Biochemist: Our target is a DUF1905 domain-containing protein from Bacteroidota: MFTFKAVIHKYEKNAEKTGWSFIYIPIDVSEALEPGNKKGFRVKGALDNFPIEGVSLIPVGGGEFIMPINATMRKGTHKATGSTLTVRIEIDPKEYILNSDFILCLEDVPRAYAYFKSLTRSHQNYFSKWIDAAKTELTKSKRITQSIQALSMELGYSEMMRMNKGNKF

The starting design is a 72-residue minibinder: MLSFEEKYLIFARKARERFPGISDDDIFTLFDVKDQMVGDEDFDEEEMEKVTDSFLDFIEKFVGKGNFSNLQ

Backbone model:
């Protein structure tokens, strides 16, 4: 667990509701967390007393990273742009686990499963995360069906989205 | 209001226009980061395009153009 202080910065154009708040991660902290790593990784810990987990650090070159600061974090800390956070973080080692129902269904459709296995892990995860994001079991089942249909046709995620748009429900 | 599919497709198109040659995996990562920062709001088409442009300006300033394979 590493502790440091950071000022909340904001990037915006035209004072929109979508200004982008973030903090810098000191190089000495990022090197201690994952030596020599220049790729994004996830952290857990706290901002002041507000717990965080699964937060992505975004690489910005030179071994530097930023942490996005969303509205929930600002509300939870009662802090805004220009305020200083006490940050306590460590690597979050939690790996994404593919949706078990999706995998069970894929196993019964050899062509879809073969194509799925040929995709990058990131792409595989994206299908599965989309399925997991469903708010109802009915929608989850629909997304599984749509995914298997697309994968049976050797279509990737973007192609599936385009096909789904064409079949408005 | 835009469906999830419509929001994703607008984002993906604009990301490909801003960063020619961007991979699908990098588009996924960028869309997830945008969603973590602002959430899944009920944008109309104009609002979605504006938010996407603003987000991609932010990414370009801090991550730069080109290879995004370092994001995750």
């Amino acid at each position: 667990m590493f502790t440091f202080k950071a000022v909340i910065h904001k990037y915006e154009k035209n004072a929109e509701k979508t200004g982008w708040s973030f903090i810098y991660i000191p190089i000495d902290v990022s090197e201690a967390l994952e030596p020599g790593n220049k790729k994004g990784f996830r952290v857990k810990g706290a901002l002041d007393n507000f717990p965080i987990e699964g937060v992505s650090l975004i690489p910005v070159g030179g071994g530097e990273f930023i942490m996005p600061i969303n509205a929930t974090m600002r509300k939870g800390t009662h802090k805004a742009t220009g305020s200083t956070l006490t940050v306590r973080i460590e690597i979050d080692p939690k790996e994404y686990i593919l949706n078990s129902d999706f995998i069970l269904c894929l196993e019964d459709v050899p062509r879809a499963y073969a194509y799925f296995k040929s995709l990058t892990r990131s792409h595989q995860n994206y299908f599965s995360k989309w399925i997991d994001a469903a708010k109802t079991e009915l929608t989850k089942s629909k997304r599984i069906t749509q995914s298997i249909q697309a994968l049976s046709m050797e279509l990737g995620y973007s192609e599936m989205m385009r096909m789904n748009k064409g079949n408005k429900f | 209001m835009l469906s999830f599919e419509e929001k994703y497709l607008i984002f993906a198109r604009k990301a490909r226009e801003r960063f020619p040659g961007i991979s699908d995996d990098d588009i996924f990562t960028l869309f997830d980061v945008k969603d973590q920062m602002v959430g899944d709001e009920d944008f109309d088409e104009e609002e979605m395009e504006k938010v996407t442009d603003s987000f991609l300006d932010f990414i370009e300033k801090f991550v730069g153009k080109g290879n995004f394979s370092n994001l995750q």

How does it sit?

Structural biologist: Every structure and binding change here is a computed prediction, not a measurement. The binder's first helix and the start of its second lie against target helices bearing Tyr126, Trp130 and Tyr157. The rest of the second helix and the third cover target strands around Trp20, while the tail meets the target's Gly40 loop.

Biochemist: Binder Phe55, in the third helix, rests on target Trp20. Does Phe55 to Tyr weaken or strengthen binding?

Structural biologist: It strengthens predicted binding and becomes the current lead. Tyrosine keeps the aromatic contact, while binder Lys34 reaches target Trp20 and binder Val33 meets target Pro68. The benefit may come from this neighboring packing.

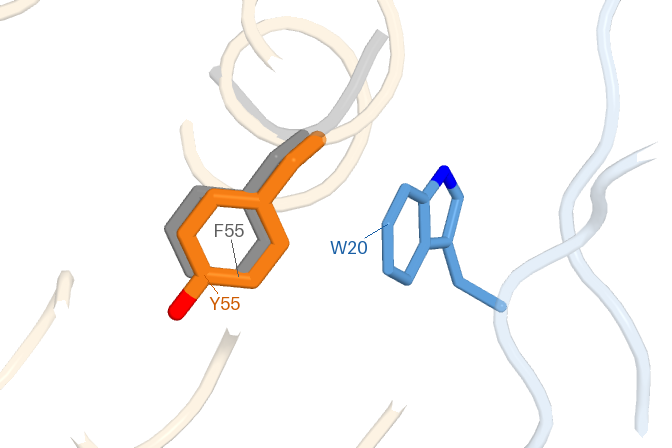
Phe55 to Tyr beside target Trp20, with the old side chain gray, the new orange and the target blue. Throughout, dashed lines are the polar contacts of just the one model drawn; only those that persist from model to model count as bonds in the text.

Biochemist: Binder Thr29, in the second helix, and Asp42, in a loop, make no lasting target contact. Where does Thr29 to Ala plus Asp42 to Glu land relative to the current lead?

Structural biologist: Above it in the predictions, so both are kept. Neither new residue engages the target, but binder Gln36 gains hydrogen bonds to target Ser56. Alanine may stabilize the helix, though the two effects can't be separated.

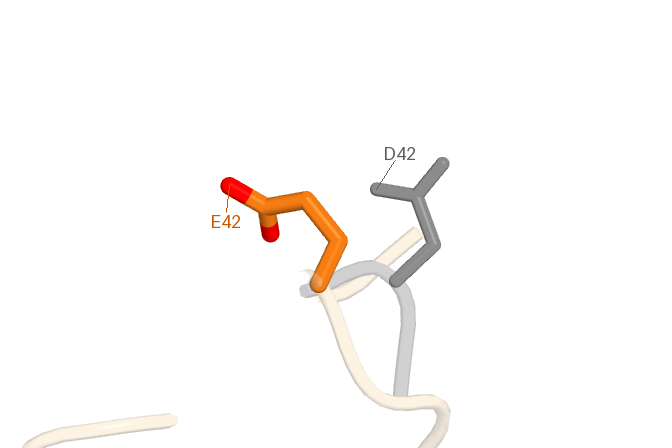
Asp42 to Glu, with no target residue near enough to draw.

Biochemist: Binder Val63, in the third helix, grazes target Ile58 and Pro59. Would Val63 to Ala be affinity-maturing?

Structural biologist: No, it erodes predicted affinity, so valine stays. Alanine grazes the same pair, and the contacts don't explain the loss.

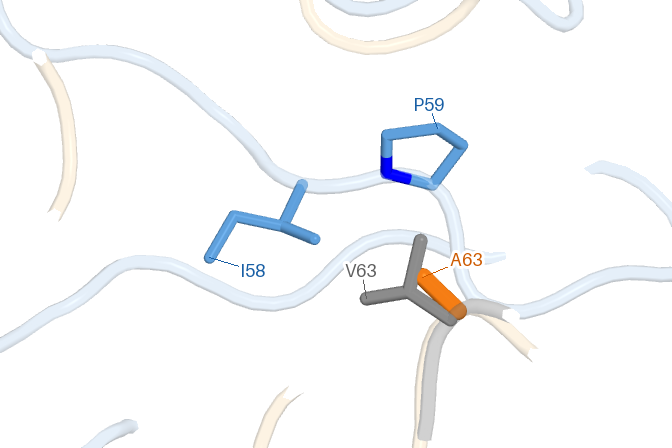
Val63 to Ala near target Ile58 and Pro59.

Biochemist: Binder Asn70, in the tail, touches target Lys39 and shares a backbone hydrogen bond with target Gly40. Would adopting Asn70 to Phe improve our hit?

Structural biologist: No, it's a predicted setback. The backbone bond survives, but the ring lies on target Ile58 and Pro59, and binder Gln36 loses its bonds to target Ser56. That indirect loss may be the cost.

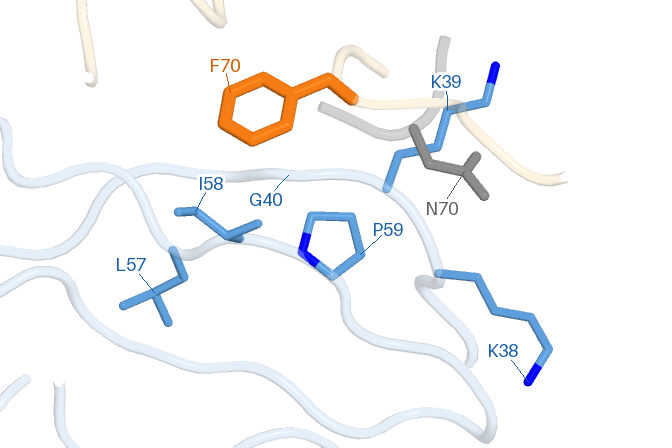
Asn70 to Phe among target Lys39, Gly40, Ile58 and Pro59.

Biochemist: Binder Phe31, in the second helix, hardly reaches target Tyr126. Does Phe31 to Ile weaken or strengthen binding?

Structural biologist: Modelled binding strengthens, making this the current lead. Isoleucine settles against that tyrosine. The first helix gives up contacts with target Met161, while binder Phe4 gains target Tyr126, Lys129 and Ala133. The smaller, branched side chain probably lets the helices reseat.

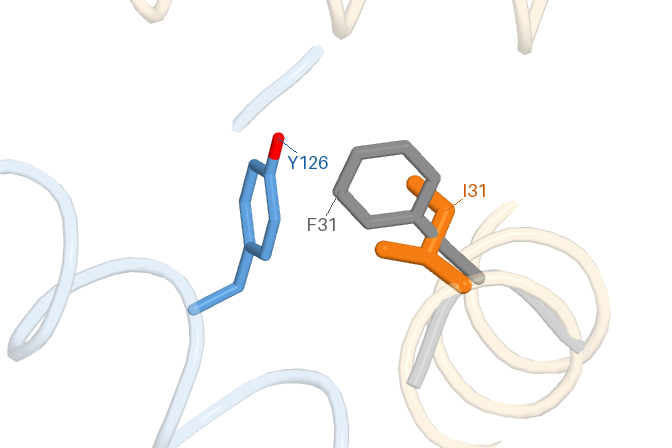
Phe31 to Ile beside target Tyr126.

Biochemist: Binder Phe4, in the first helix, now touches target Tyr126, Lys129, Trp130 and Ala133. Binder Phe28, in the second, touches target Ser122, His123, Tyr126 and Tyr157. Where does Phe4 to Met plus Phe28 to Leu land?

Structural biologist: Below the current lead, as computed. Methionine loses target Ala133 and leucine loses target Tyr157. Reduced packing at either position could be responsible.

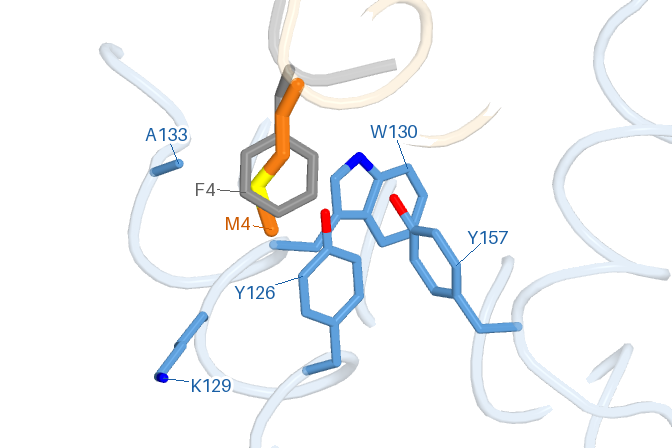
Phe4 to Met among target Tyr126, Lys129, Trp130 and Ala133.

Biochemist: Binder Asn70 still meets target Lys39 and Gly40. Would Asn70 to Phe mature affinity with binder Ile31 present?

Structural biologist: No, predicted affinity stays flat, and asparagine remains. The ring keeps both contacts and adds target Pro59, which binder Leu71 releases. Binder Gln36 retains its bonds this time, perhaps explaining the absent penalty.

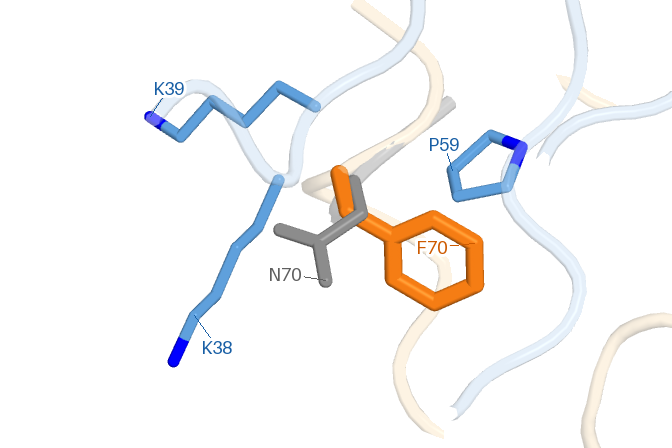
Asn70 to Phe near target Lys38, Lys39 and Pro59.

Biochemist: Binder Asp57, in the third helix, only brushes target Tyr11 and Lys13. Would switching to the Asp57 to Ser variant improve our hit?

Structural biologist: No, it's a lateral move in the predictions and isn't kept. Serine sits against target Tyr11, and binder Ser54 hydrogen-bonds to target Glu12, but these additions apparently bring little net benefit.

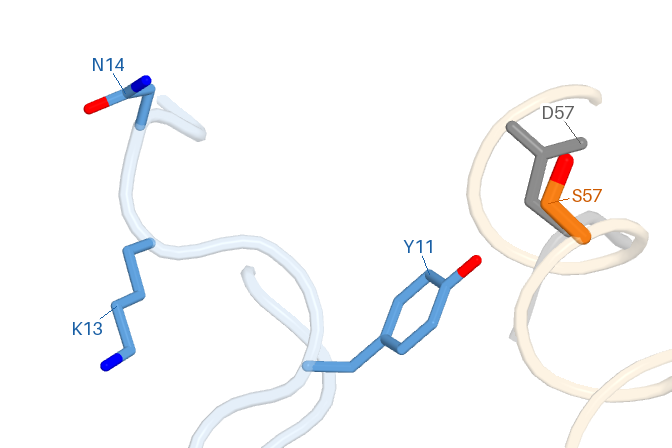
Asp57 to Ser near target Tyr11, Lys13 and Asn14.

Biochemist: Binder Phe4 occupies the target's Trp130 patch, and binder Gln72, ending the tail, hydrogen-bonds to target Thr120 and Ser122. Does Phe4 to Met plus Gln72 to His weaken or strengthen binding?

Structural biologist: It weakens computed binding. Methionine again misses target Ala133, and histidine touches target Thr120 without the hydrogen bonds. Two poorer variants now share the methionine, which makes it suspect, but neither isolates it.

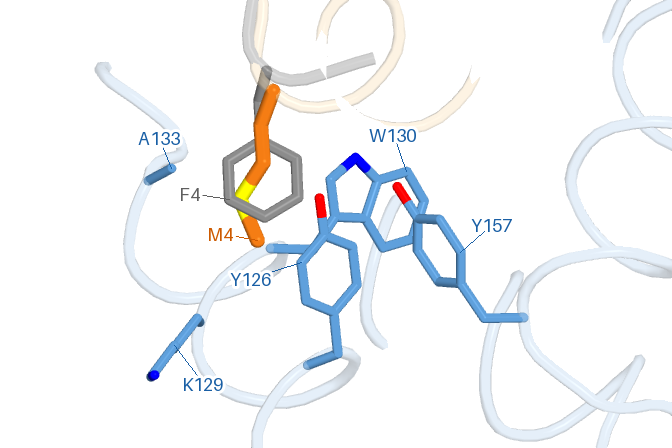
Phe4 to Met beside target Tyr126, Trp130 and Ala133.

Biochemist: Binder Phe28 spans target Ser122, His123, Tyr126 and Tyr157. Where does Phe28 to Ala land?

Structural biologist: On par in the predictions, so the current lead stands. Alanine loses both tyrosines, though a new hydrogen bond from binder Asp25 to the target's Thr120 backbone may compensate. The ring looks dispensable, adding to the suspicion around methionine at binder position 4.

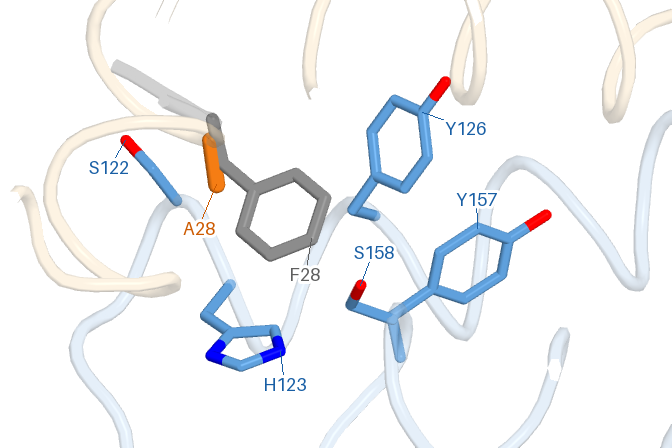
Phe28 to Ala among target Ser122, His123, Tyr126 and Tyr157.

Biochemist: Binder Val51, in the third helix, leans on target Trp20. Would Val51 to Ala count as affinity-maturing?

Structural biologist: No, expected affinity is level, and valine stays. Alanine scarcely reaches the tryptophan, but binder Lys34 moves against it, possibly covering the loss.

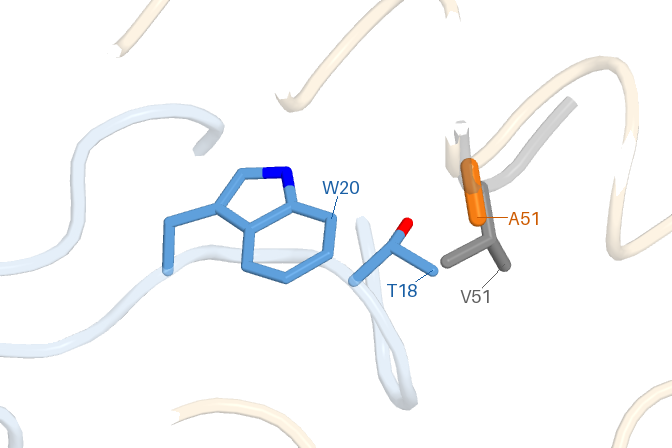
Val51 to Ala near target Thr18 and Trp20.

Biochemist: Binder Tyr55 touches target Trp20, and binder Asn70 meets target Lys39 and Gly40. Would Tyr55 to Phe plus Asn70 to Phe improve our hit?

Structural biologist: No, the model calls it a sideways step, and neither is kept. Those contacts persist, and binder Phe70 adds target Pro59. Since Asn70 to Phe alone is neutral in the current lead, the tyrosine's hydroxyl seems unnecessary here, despite its earlier benefit.

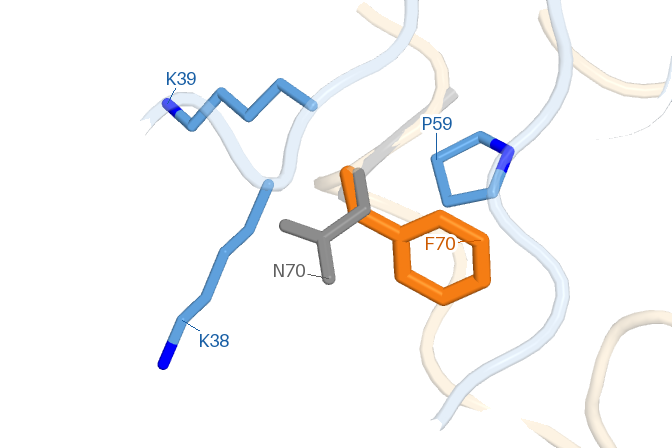
Asn70 to Phe beside target Lys38, Lys39 and Pro59.

Biochemist: In the third helix, binder Val51 touches target Trp20, while binder Phe58 nestles among target Tyr11, Trp20, Phe22 and Ile66. Does Val51 to Asn plus Phe58 to Ile weaken or strengthen binding?

Structural biologist: Neither; predicted binding is steady, and the current lead holds. Isoleucine loses target Tyr11 and Ile66. Asparagine hydrogen-bonds to the target's Thr18 backbone, and binder Asp32 gains a salt bridge with target Arg42, so polar gains may offset lost packing.

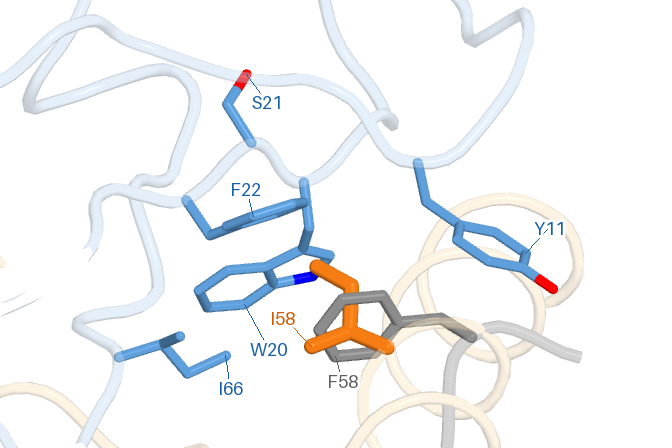
Phe58 to Ile among target Tyr11, Trp20, Phe22 and Ile66.

Biochemist: Binder Tyr8, in the first helix, lies against target Tyr126 and Tyr157 and hydrogen-bonds to target Ser158. Binder Gln36, in the second, contacts target Val55 and Pro68 and hydrogen-bonds to target Ser56 and Asn70. Where does Tyr8 to Val plus Gln36 to Ala land?

Structural biologist: Far below the current lead in predicted binding. Valine still touches both tyrosines but loses target Ser158, and alanine keeps only its backbone bond to target Asn70. Neither side chain can hydrogen-bond, which probably matters, though their shares of the loss are unknown.

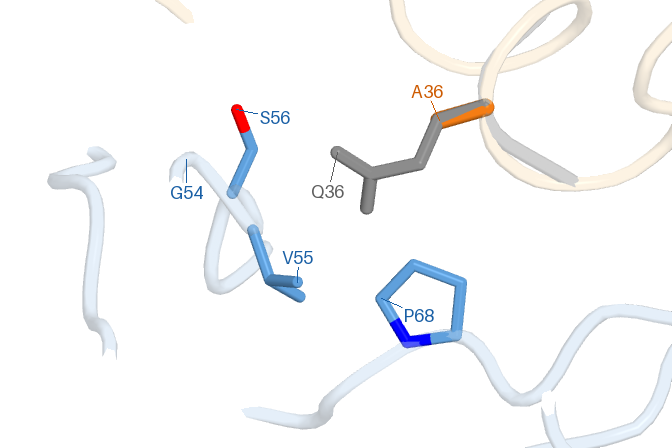
Gln36 to Ala near target Val55, Ser56 and Pro68.

Biochemist: Binder Phe62, in the third helix, rests on target Tyr11 and Phe22. Would Phe62 to Ile mature affinity?

Structural biologist: No, computed affinity stays flat, and phenylalanine remains. Isoleucine reaches both rings, suggesting that a nonaromatic hydrophobic side chain suffices.

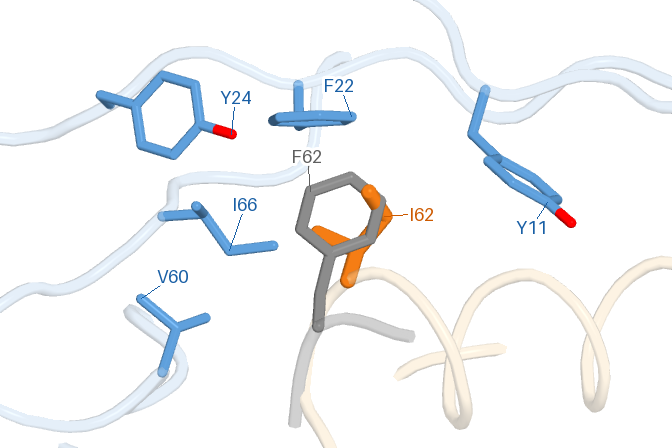
Phe62 to Ile beside target Tyr11, Phe22 and Val60.

Biochemist: Which variant ranks best overall?

Structural biologist: The one combining Phe55 to Tyr, Thr29 to Ala, Asp42 to Glu and Phe31 to Ile. It has a confidently modelled interface and is predicted to bind far better than the start: MLSFEEKYLIFARKARERFPGISDDDIFALIDVKDQMVGDEEFDEEEMEKVTDSYLDFIEKFVGKGNFSNLQ

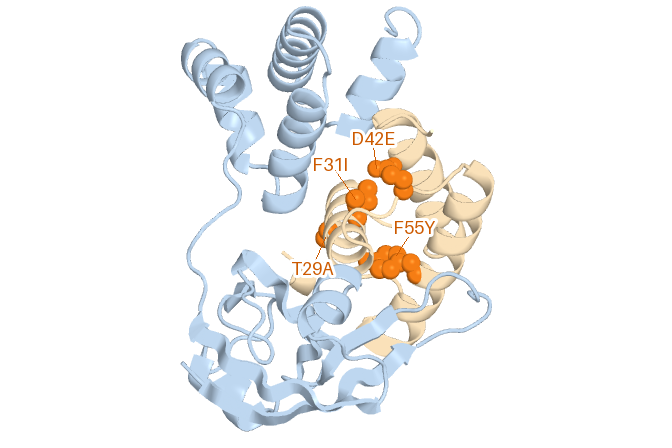
The final complex, with the target pale blue, the binder pale orange and side chains differing from the start as orange spheres.

Biochemist: What does this target want from a binder?

Structural biologist: Against the target's helices, the predictions favor binder Phe4 and Tyr8, with compact, hydrophobic Ile31 on target Tyr126. They also favor side chains that hydrogen-bond to target Ser158 and Ser56, as binder Tyr8 and Gln36 do. The evidence for binder positions 4, 8 and 36 comes from paired changes, as does that for Ala29 and Glu42.

Over the target's strands, the favored design covers target Trp20 and Phe22 with binder Met37, Tyr55, Phe58 and Phe62. Binder positions 28, 51, 57 and 62 tolerate smaller side chains, and a ring at 70 offers no predicted gain. The predictions argue against trimming binder Val63 to alanine, against either pairing containing Met4, and most strongly against removing Tyr8 and Gln36 together.